# Mutating a nanobody against HisIE

The target is the histidine biosynthesis bifunctional protein HisIE, or a domain of it.

Target sequence: MTGEPRPEFSRGLVPAIAQDAETGEVLMLAYQDEEAWDRTLATGRAWFHSRSRGLWQKGATSGNVLDIVEVRLDCDRDTVLLRVRPAGPTCHTGARSCFDVGGTIRRS

Starting nanobody, numbered sequentially: EVQLVESGGGLVQPGGSLRLSCAASDYISSLAMTGWYRQAPGKGREFVAAILTSGKTYYADSVKGRFTISRDNSKNTVYLQMNSLRAEDTAVYYCAAIKYSNVLPIYWGQGTQVTVSS

The predicted pose of the binder on its target:
């Protein structure tokens, strides 16, 4: 790997996972374009891009922002891991994680 | 590791100006982001301004038009020019940086006090 470590945007949006830096809990998945990535690095807050909204900052209205502690890229740089300190519930439903509300299937 | 040393803080009257400096231990041209945050007593740390490797700059709405971030690669230093200072700008100002690596952690300086009062 040479040069600046940045996500591979040549094929469009890159998935971005938000993970609680203290607990390790996965909070949500959304997507970034290059501008969302640049704003995330610059401001220390999680910014995303979606087809319906375009560019948006997580928690801009609710105050439930995701403060960036560190950023990791996967081995081929097509996935972003945002390790964050959440200011409040991450999911729009009020849940701590968006993965708490969609259902759980267990094998045991 | 990135070491960041701030200077230039002090006491200034409203409407006045200060220029903060942040000297970096790594070449600033190789840092993904260098920027400034501030923390007023009893408040959380808030974003002020940043400059990316590309030269793109970003500002908090509260300082836009009054503060200018810049860099001087020959001095390995990032500056924050603060004009038209107001009492609400009183805070400890921290330099921050993200180094290019496998993990992009945020590094912080020790902070420099800016006090705006008559």
């Amino acid at each position: 790997m040479t040069g600046e470590p940045r996500p591979e945007f040549s094929r469009g949006l890159v998935p971005a996972i938000a993970q609680d830096a203290e607990t390790g809990e996965v909070l949500m998945l959304a997507y970034q374009d290059e501008e969302a990535w640049d704003r995330t690095l610059a401001t220390g807050r999680a910014w995303f891009h979606s087809r319906s909204r375009g560019l948006w900052q997580k928690g801009a209205t609710s105050g439930n922002v995701l403060d960036i502690v560190e950023v990791r890229l996967d081995c081929d740089r097509d996935t972003v891991l945002l390790r964050v300190r959440p200011a409040g519930p991450t999911c729009h439903t009020g849940a701590r994680s968006c993965f708490d509300v969609g259902g759980t299937i267990r094998r045991s | 590791e990135v070491q960041l040393v701030e200077s230039g803080g002090g006491l200034v009257q409203p409407g006045g100006s200060l220029r903060l400096s942040c000297a970096a231990s790594d070449y600033i041209s190789s840092l993904a982001m260098t920027g400034w945050y501030r923390q007023a007593p009893g408040k959380g740390r808030e974003f002020v301004a940043a400059i990316l490797t590309s030269g793109k700059t970003y500002y908090a709405d509260s300082v836009k038009g009054r503060f200018t971030i810049s860099r001087d690669n020959s001095k390995n230093t990032v500056y924050l020019q603060m004009n038209s200072l107001r009492a609400e700008d009183t805070a400890v100002y921290y330099c921050a940086a993200i180094k290019y690596s496998n993990v992009l952690p945020i590094y912080w300086g020790q902070g420099t006090q800016v006090t705006v009062s008559s």

All structures and changes in binding described here are computed predictions, not measurements.

## Variant 1

In the nanobody's CDR3, L104 packs against target W37 and V71 and shares a backbone hydrogen bond with V71, while P105 grazes target E70. What follows from L to Y at position 104 and P to L at position 105?

Prediction: Affinity is much higher, and this variant becomes the template, the design that receives further mutations. Y104 keeps leucine's contacts, adds target E4 and L41, and hydrogen-bonds to the P5 backbone. L105 packs on E70, and nanobody T53 replaces Y100 in hydrogen-bonding to E4. Tyrosine's ring and hydroxyl plausibly suit a hydrophobic patch with a polar rim, though either mutation may contribute.

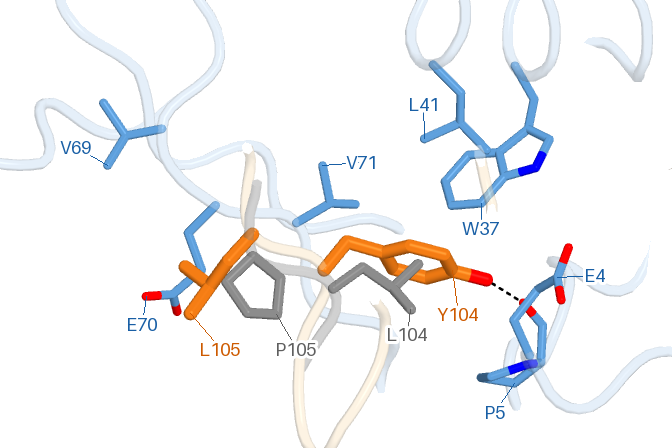
L to Y at 104 and P to L at 105 near target P5, W37, L41, E70 and V71, with old side chains gray, new ones orange and target residues blue. Only one of the repeated predictions is pictured each time, with dashes for its possible hydrogen bonds; a bond that most other predictions lack is treated as absent in the text.

## Variant 2

In CDR2, L52 lies against target helix residues D38, L41 and A42, and K56 forms salt bridges with E35 and D38. How does the template respond to L to R at position 52 and K to R at position 56?

Prediction: The variant comes out far behind and is dropped. R52 pairs with target E4 and D38, and R56 with E34, but the nanobody shifts. Its Y37 loses hydrogen bonds to the target's T43 and G44 backbone, and its A50 leaves A42. New salt bridges apparently cannot replace the original fit on the helix.

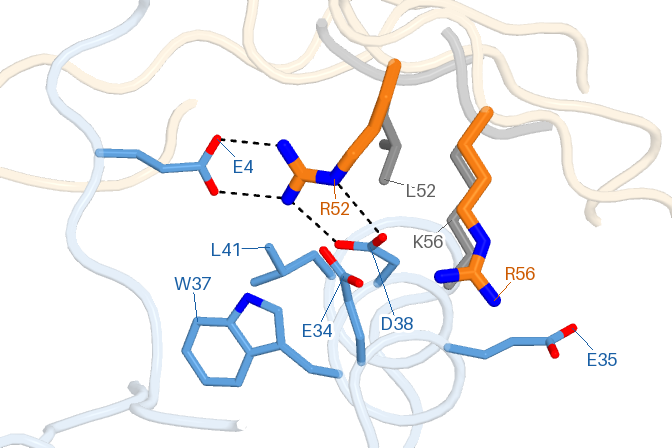
L to R at 52 and K to R at 56 near target E4, E34, E35 and D38, with the template overlaid on the new pose.

## Variant 3

Y104 spans target E4, P5, W37, L41 and V71, whereas nearby I106 only brushes target I68 and V69. What is the effect of Y to H at position 104 and I to V at position 106?

Prediction: Affinity is much lower, so the template stays. H104 makes only glancing contact with target V69, E70 and V71, and V106 has no lasting partner. The smaller, more polar ring probably fills the patch poorly, and the backbone bond to V71 is lost too.

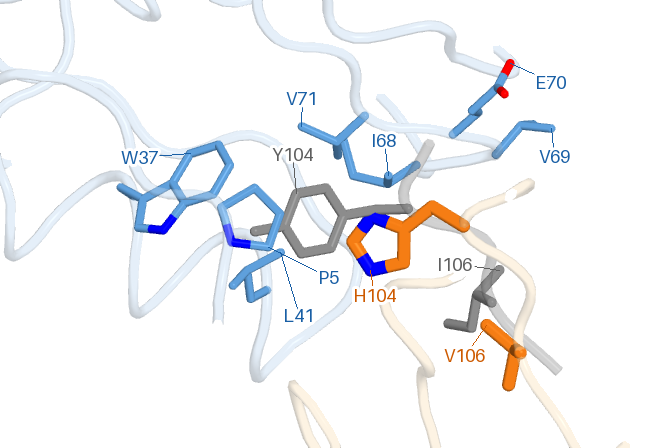
Y to H at 104 and I to V at 106 near target W37, L41, I68 and V71.

## Variant 4

Besides packing, Y104 hydrogen-bonds to the backbone of target P5 and V71, and L105 rests on target E70. How does a variant fare with Y to W at position 104 and L to I at position 105?

Prediction: It falls behind the template and is set aside. W104 still packs on target W37, L41 and V71 but makes neither hydrogen bond, and I105 leaves E70. Hydrophobic bulk alone seems insufficient, although the branched isoleucine could also disturb the loop.

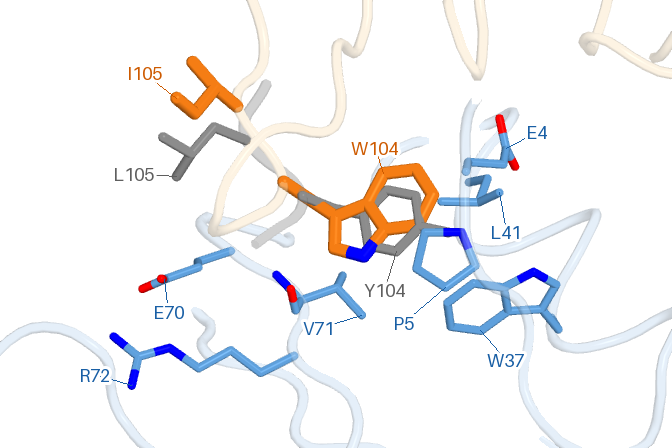
Y to W at 104 and L to I at 105 near target W37, L41, E70 and V71.

## Variant 5

L52 covers target D38, L41 and A42, and V103 in CDR3 packs on target strand residues E70 and R72. What comes of L to M at position 52 and V to T at position 103?

Prediction: Affinity is lower, and the template is kept. M52 loses target A42, and T103 barely reaches E70. The pose moves, separating nanobody A50 from A42 and switching K56 from target E35 to E34. Flexible methionine may seat the helix less well, while polar threonine may weaken packing on the strand.

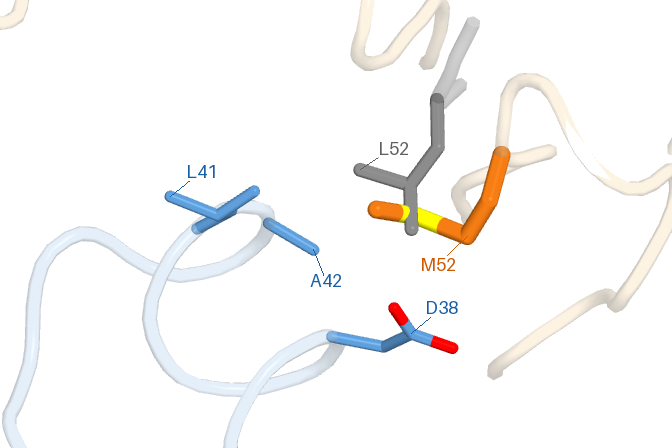
L to M at 52 beside target D38, L41 and A42.

## Variant 6

T53 in CDR2 hydrogen-bonds to target E4, and I98 in CDR3 packs on target L41. Where do T to S at position 53 and I to R at position 98 leave the design?

Prediction: It ends up far behind and is discarded. The complex has no reliable modelled arrangement, so new contacts cannot be assigned. Placing a charge against hydrophobic L41 is a plausible cost, but the serine's share is unknown.

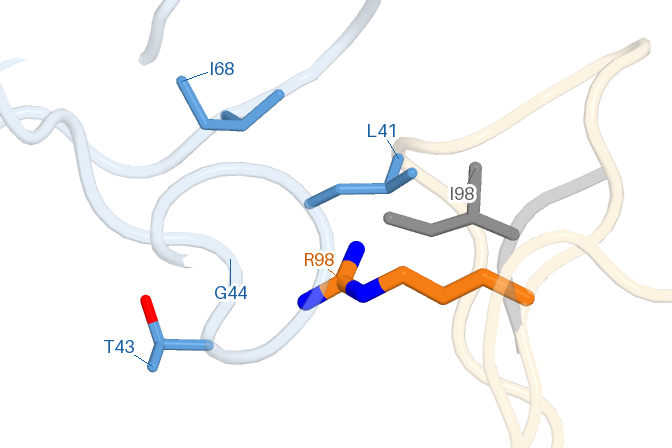
I to R at 98 near target L41, T43, G44 and I68.

## Variant 7

A32 in CDR1 lightly touches target E4 and L41, while Y100 in CDR3 packs on target E4 and P5. What happens with A to S at position 32 and Y to R at position 100?

Prediction: The template stays, as affinity is lower. S32 gains a hydrogen bond to target E4, and R100 packs on E4 without forming a salt bridge. R100 misses P5, and nanobody Y104 loses E4. This target loop may be better held by a flat ring than by an opposite charge.

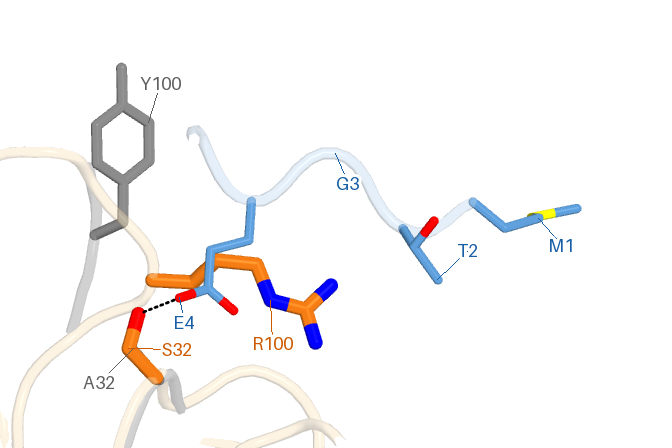
Y to R at 100 and A to S at 32 near target M1 to E4, with the template overlaid on the new pose.

## Variant 8

A32 just reaches target E4 and L41, whereas Y104 packs on both, plus W37 and V71. What results from A to V at position 32 and Y to G at position 104?

Prediction: This pair comes out behind and is not kept. V32 packs on target E4, but G104 retains only the backbone bond with V71. Losing the ring probably costs more than valine adds. The surviving bond may explain why the drop is smaller than in the histidine variant, though the accompanying mutations differ.

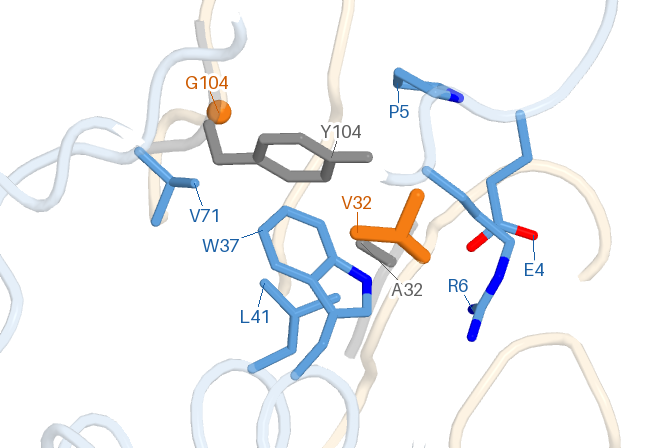
Y to G at 104 and A to V at 32 near target E4, P5, W37, L41 and V71.

## Variant 9

S30 in CDR1 has no persistent target contact, and L52 sits on target D38, L41 and A42. How do S to D at position 30 and L to N at position 52 affect the template?

Prediction: Affinity is far lower, and neither mutation is retained. D30 remains free. N52 hydrogen-bonds to target D38 but gives up L41 and A42, and the shifted nanobody loses the Y37 bonds to target T43 and G44. Leucine's nonpolar packing seems worth more than a polar link to D38.

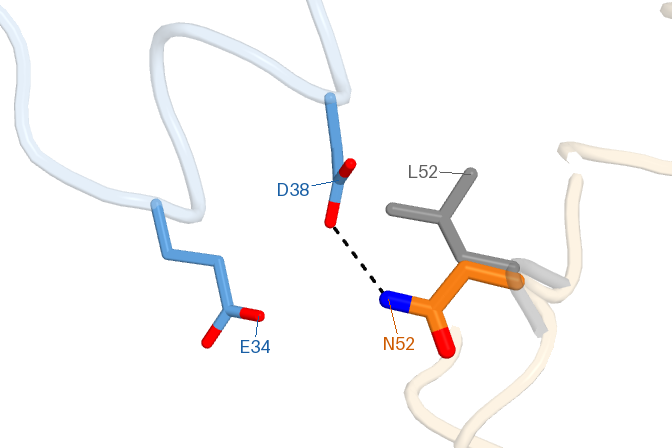
L to N at 52 near target E34 and D38, with the template overlaid on the new pose.

## Variant 10

L52 packs on target D38, L41 and A42, while I106 skims target I68 and V69. What should be expected from L to M at position 52 and I to L at position 106?

Prediction: The variant trails by a wide margin, leaving the template in place. M52 touches only target D38, and L106 makes no stable contact. As in variant 5, nanobody A50 loses target A42 and K56 trades E35 for E34. That repetition points to methionine, although position 106 may add to the loss.

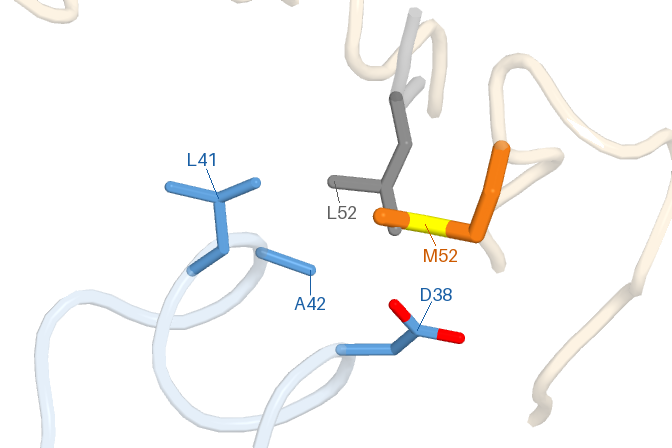
L to M at 52 beside target D38, L41 and A42.

## Variant 11

T53 hydrogen-bonds to target E4, and Y104 occupies the patch formed by target W37, L41 and V71. What is the result of T to R at position 53 and Y to R at position 104?

Prediction: Affinity is much lower, so the template is unchanged. R53 packs on target E4 without a salt bridge, R104 has no sustained contact, and nanobody V103 loses target R72. The likelier culprit is R104, whose charge is poorly matched to the hydrophobic patch.

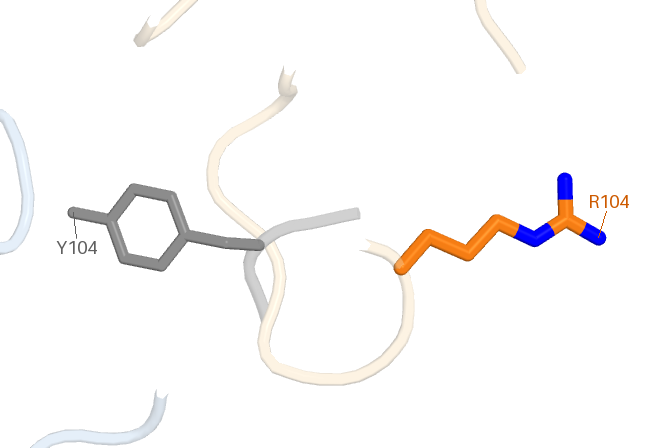
Y to R at 104, with the template overlaid on the new pose and no target residue near enough to draw.

## Variant 12

L52 fits against target D38, L41 and A42, and Y100 against target E4 and P5. How does binding change with L to Y at position 52 and Y to R at position 100?

Prediction: The variant is far behind, has no dependable pose and is dropped. R100 allowed a defined complex in variant 7, so suspicion falls on Y52, whose ring may be too large for the space beside the helix.

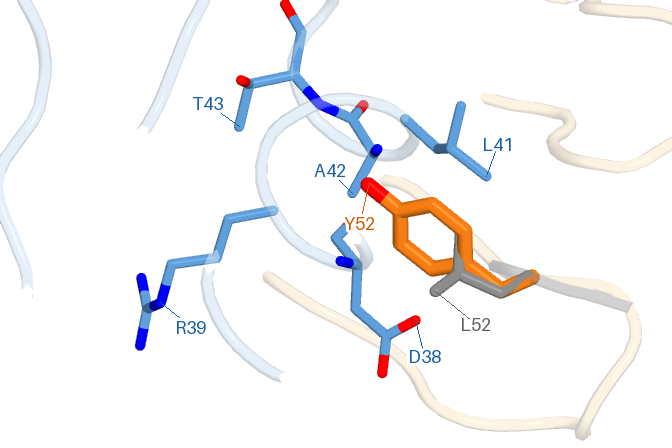
L to Y at 52 near target D38, L41 and A42, with the variant overlaid on the template's pose.

## Variant 13

L52 and K56 both meet target D38, with L52 also reaching L41 and A42, and K56 pairing with E35. What follows from L to P at position 52 and K to E at position 56?

Prediction: Affinity is far lower, and the template stands. P52 touches only target D38, E56 finds no partner, and the pose slips, again breaking nanobody Y37's bonds to target T43 and G44. Glutamate is probably repelled by the acidic helix, while proline may distort CDR2.

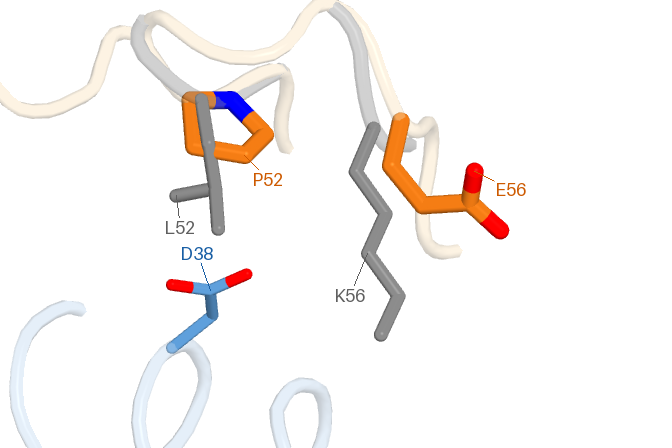
L to P at 52 and K to E at 56 near target D38, with the template overlaid on the new pose.

## Variant 14

T53 offers a hydrogen bond to target E4, and I106 makes faint contact with target I68 and V69. What comes of T to R at position 53 and I to Y at position 106?

Prediction: The variant comes out ahead and becomes the template. R53 packs on target G3 and forms a salt bridge with E4. Y106 packs on target G44 and I68 and hydrogen-bonds to the backbone of T40 and L41. Nanobody Y37 adds a bond to the target's A42 backbone, though V103 loses E70. Tyrosine appears long enough to bridge strand and helix, and arginine complements E4, but their contributions cannot be separated.

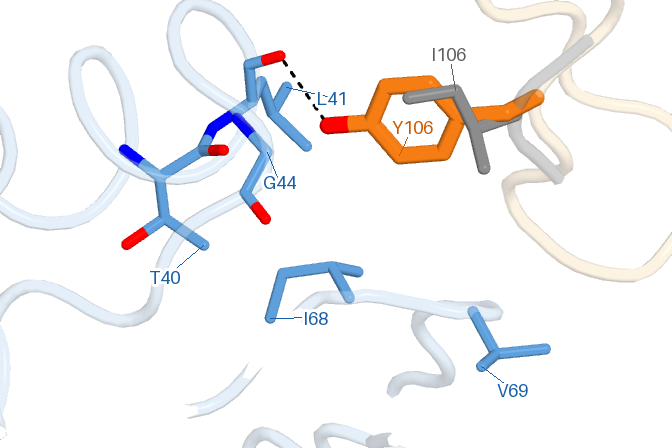
I to Y at 106 near target T40, L41, G44 and I68.

## Variant 15

R53 now contacts target G3 and E4, and V103 packs on target R72. How does this template respond to R to K at position 53 and V to L at position 103?

Prediction: Affinity is much lower, so both mutations are discarded. K53 has no lasting contact, L103 only grazes target P5, W37 and L41, and nanobody Y37 loses its bonds to target A42 and G44. Charge alone may not substitute for arginine's reach and broad tip, and leucine may reposition CDR3.

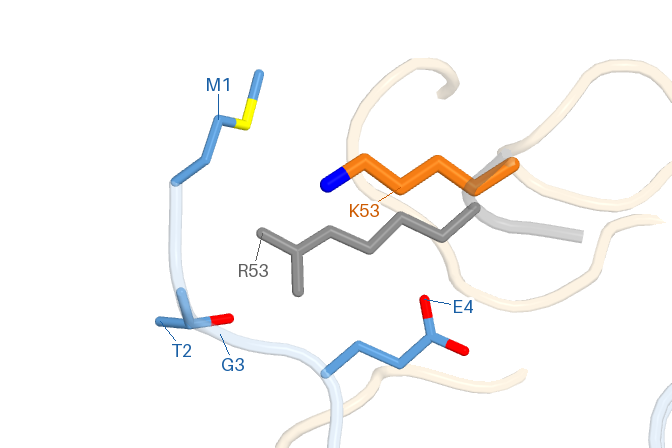
R to K at 53 near target M1, T2, G3 and E4.

## Variant 16

Y58 in CDR2 hydrogen-bonds to target E35 and packs on E35, D38, R39 and A42, while Y104 covers target W37, L41 and V71. What happens with Y to D at position 58 and Y to R at position 104?

Prediction: The variant lands far behind, without a trustworthy pose, and the template remains. Two well-packed rings give way to charges. D58 would probably face the acidic E35 and D38, and R104 already lacked contacts in variant 11.

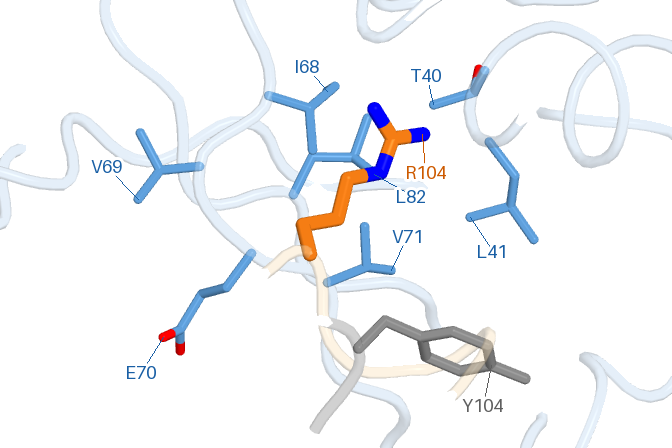
Y to R at 104 near target L41, V69, E70 and V71, with the variant overlaid on the template's pose.

## The best design

Variant 14 is the best overall, with a confidently modelled interface and much higher predicted affinity than the start. It carries T to R at position 53, L to Y at position 104, P to L at position 105 and I to Y at position 106.

Final sequence: EVQLVESGGGLVQPGGSLRLSCAASDYISSLAMTGWYRQAPGKGREFVAAILRSGKTYYADSVKGRFTISRDNSKNTVYLQMNSLRAEDTAVYYCAAIKYSNVYLYYWGQGTQVTVSS

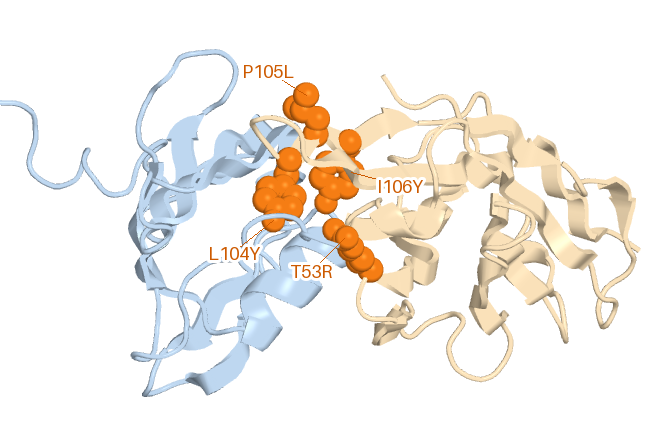
The whole final complex, with the target pale blue, the nanobody pale orange and the side chains that differ from the start as orange spheres.

## What this target wants

The predictions favor nonpolar packing combined with hydrogen bonds to the target's backbone, though mutations come in pairs and individual roles are inferred. In CDR3, that means Y104 on target W37, L41 and V71 with its hydrogen bonds intact, and Y106 reaching the end of the helix. Nanobody I98, Y100, V103 and L105 supply the surrounding packing.

On the target helix, the predictions favor a compact hydrophobic L52, a positive K56 facing E35 and D38, and an aromatic Y58. Nanobody Y37, F47 and A50 hold the helix end around A42, and R53 suits the acidic target E4.

They disfavor every replacement tried for L52 or Y104, charges in place of packed nonpolar or aromatic side chains, and acids facing the helix. Extra salt bridges or hydrogen bonds bring no predicted gain in variants that slip from their seat on the helix.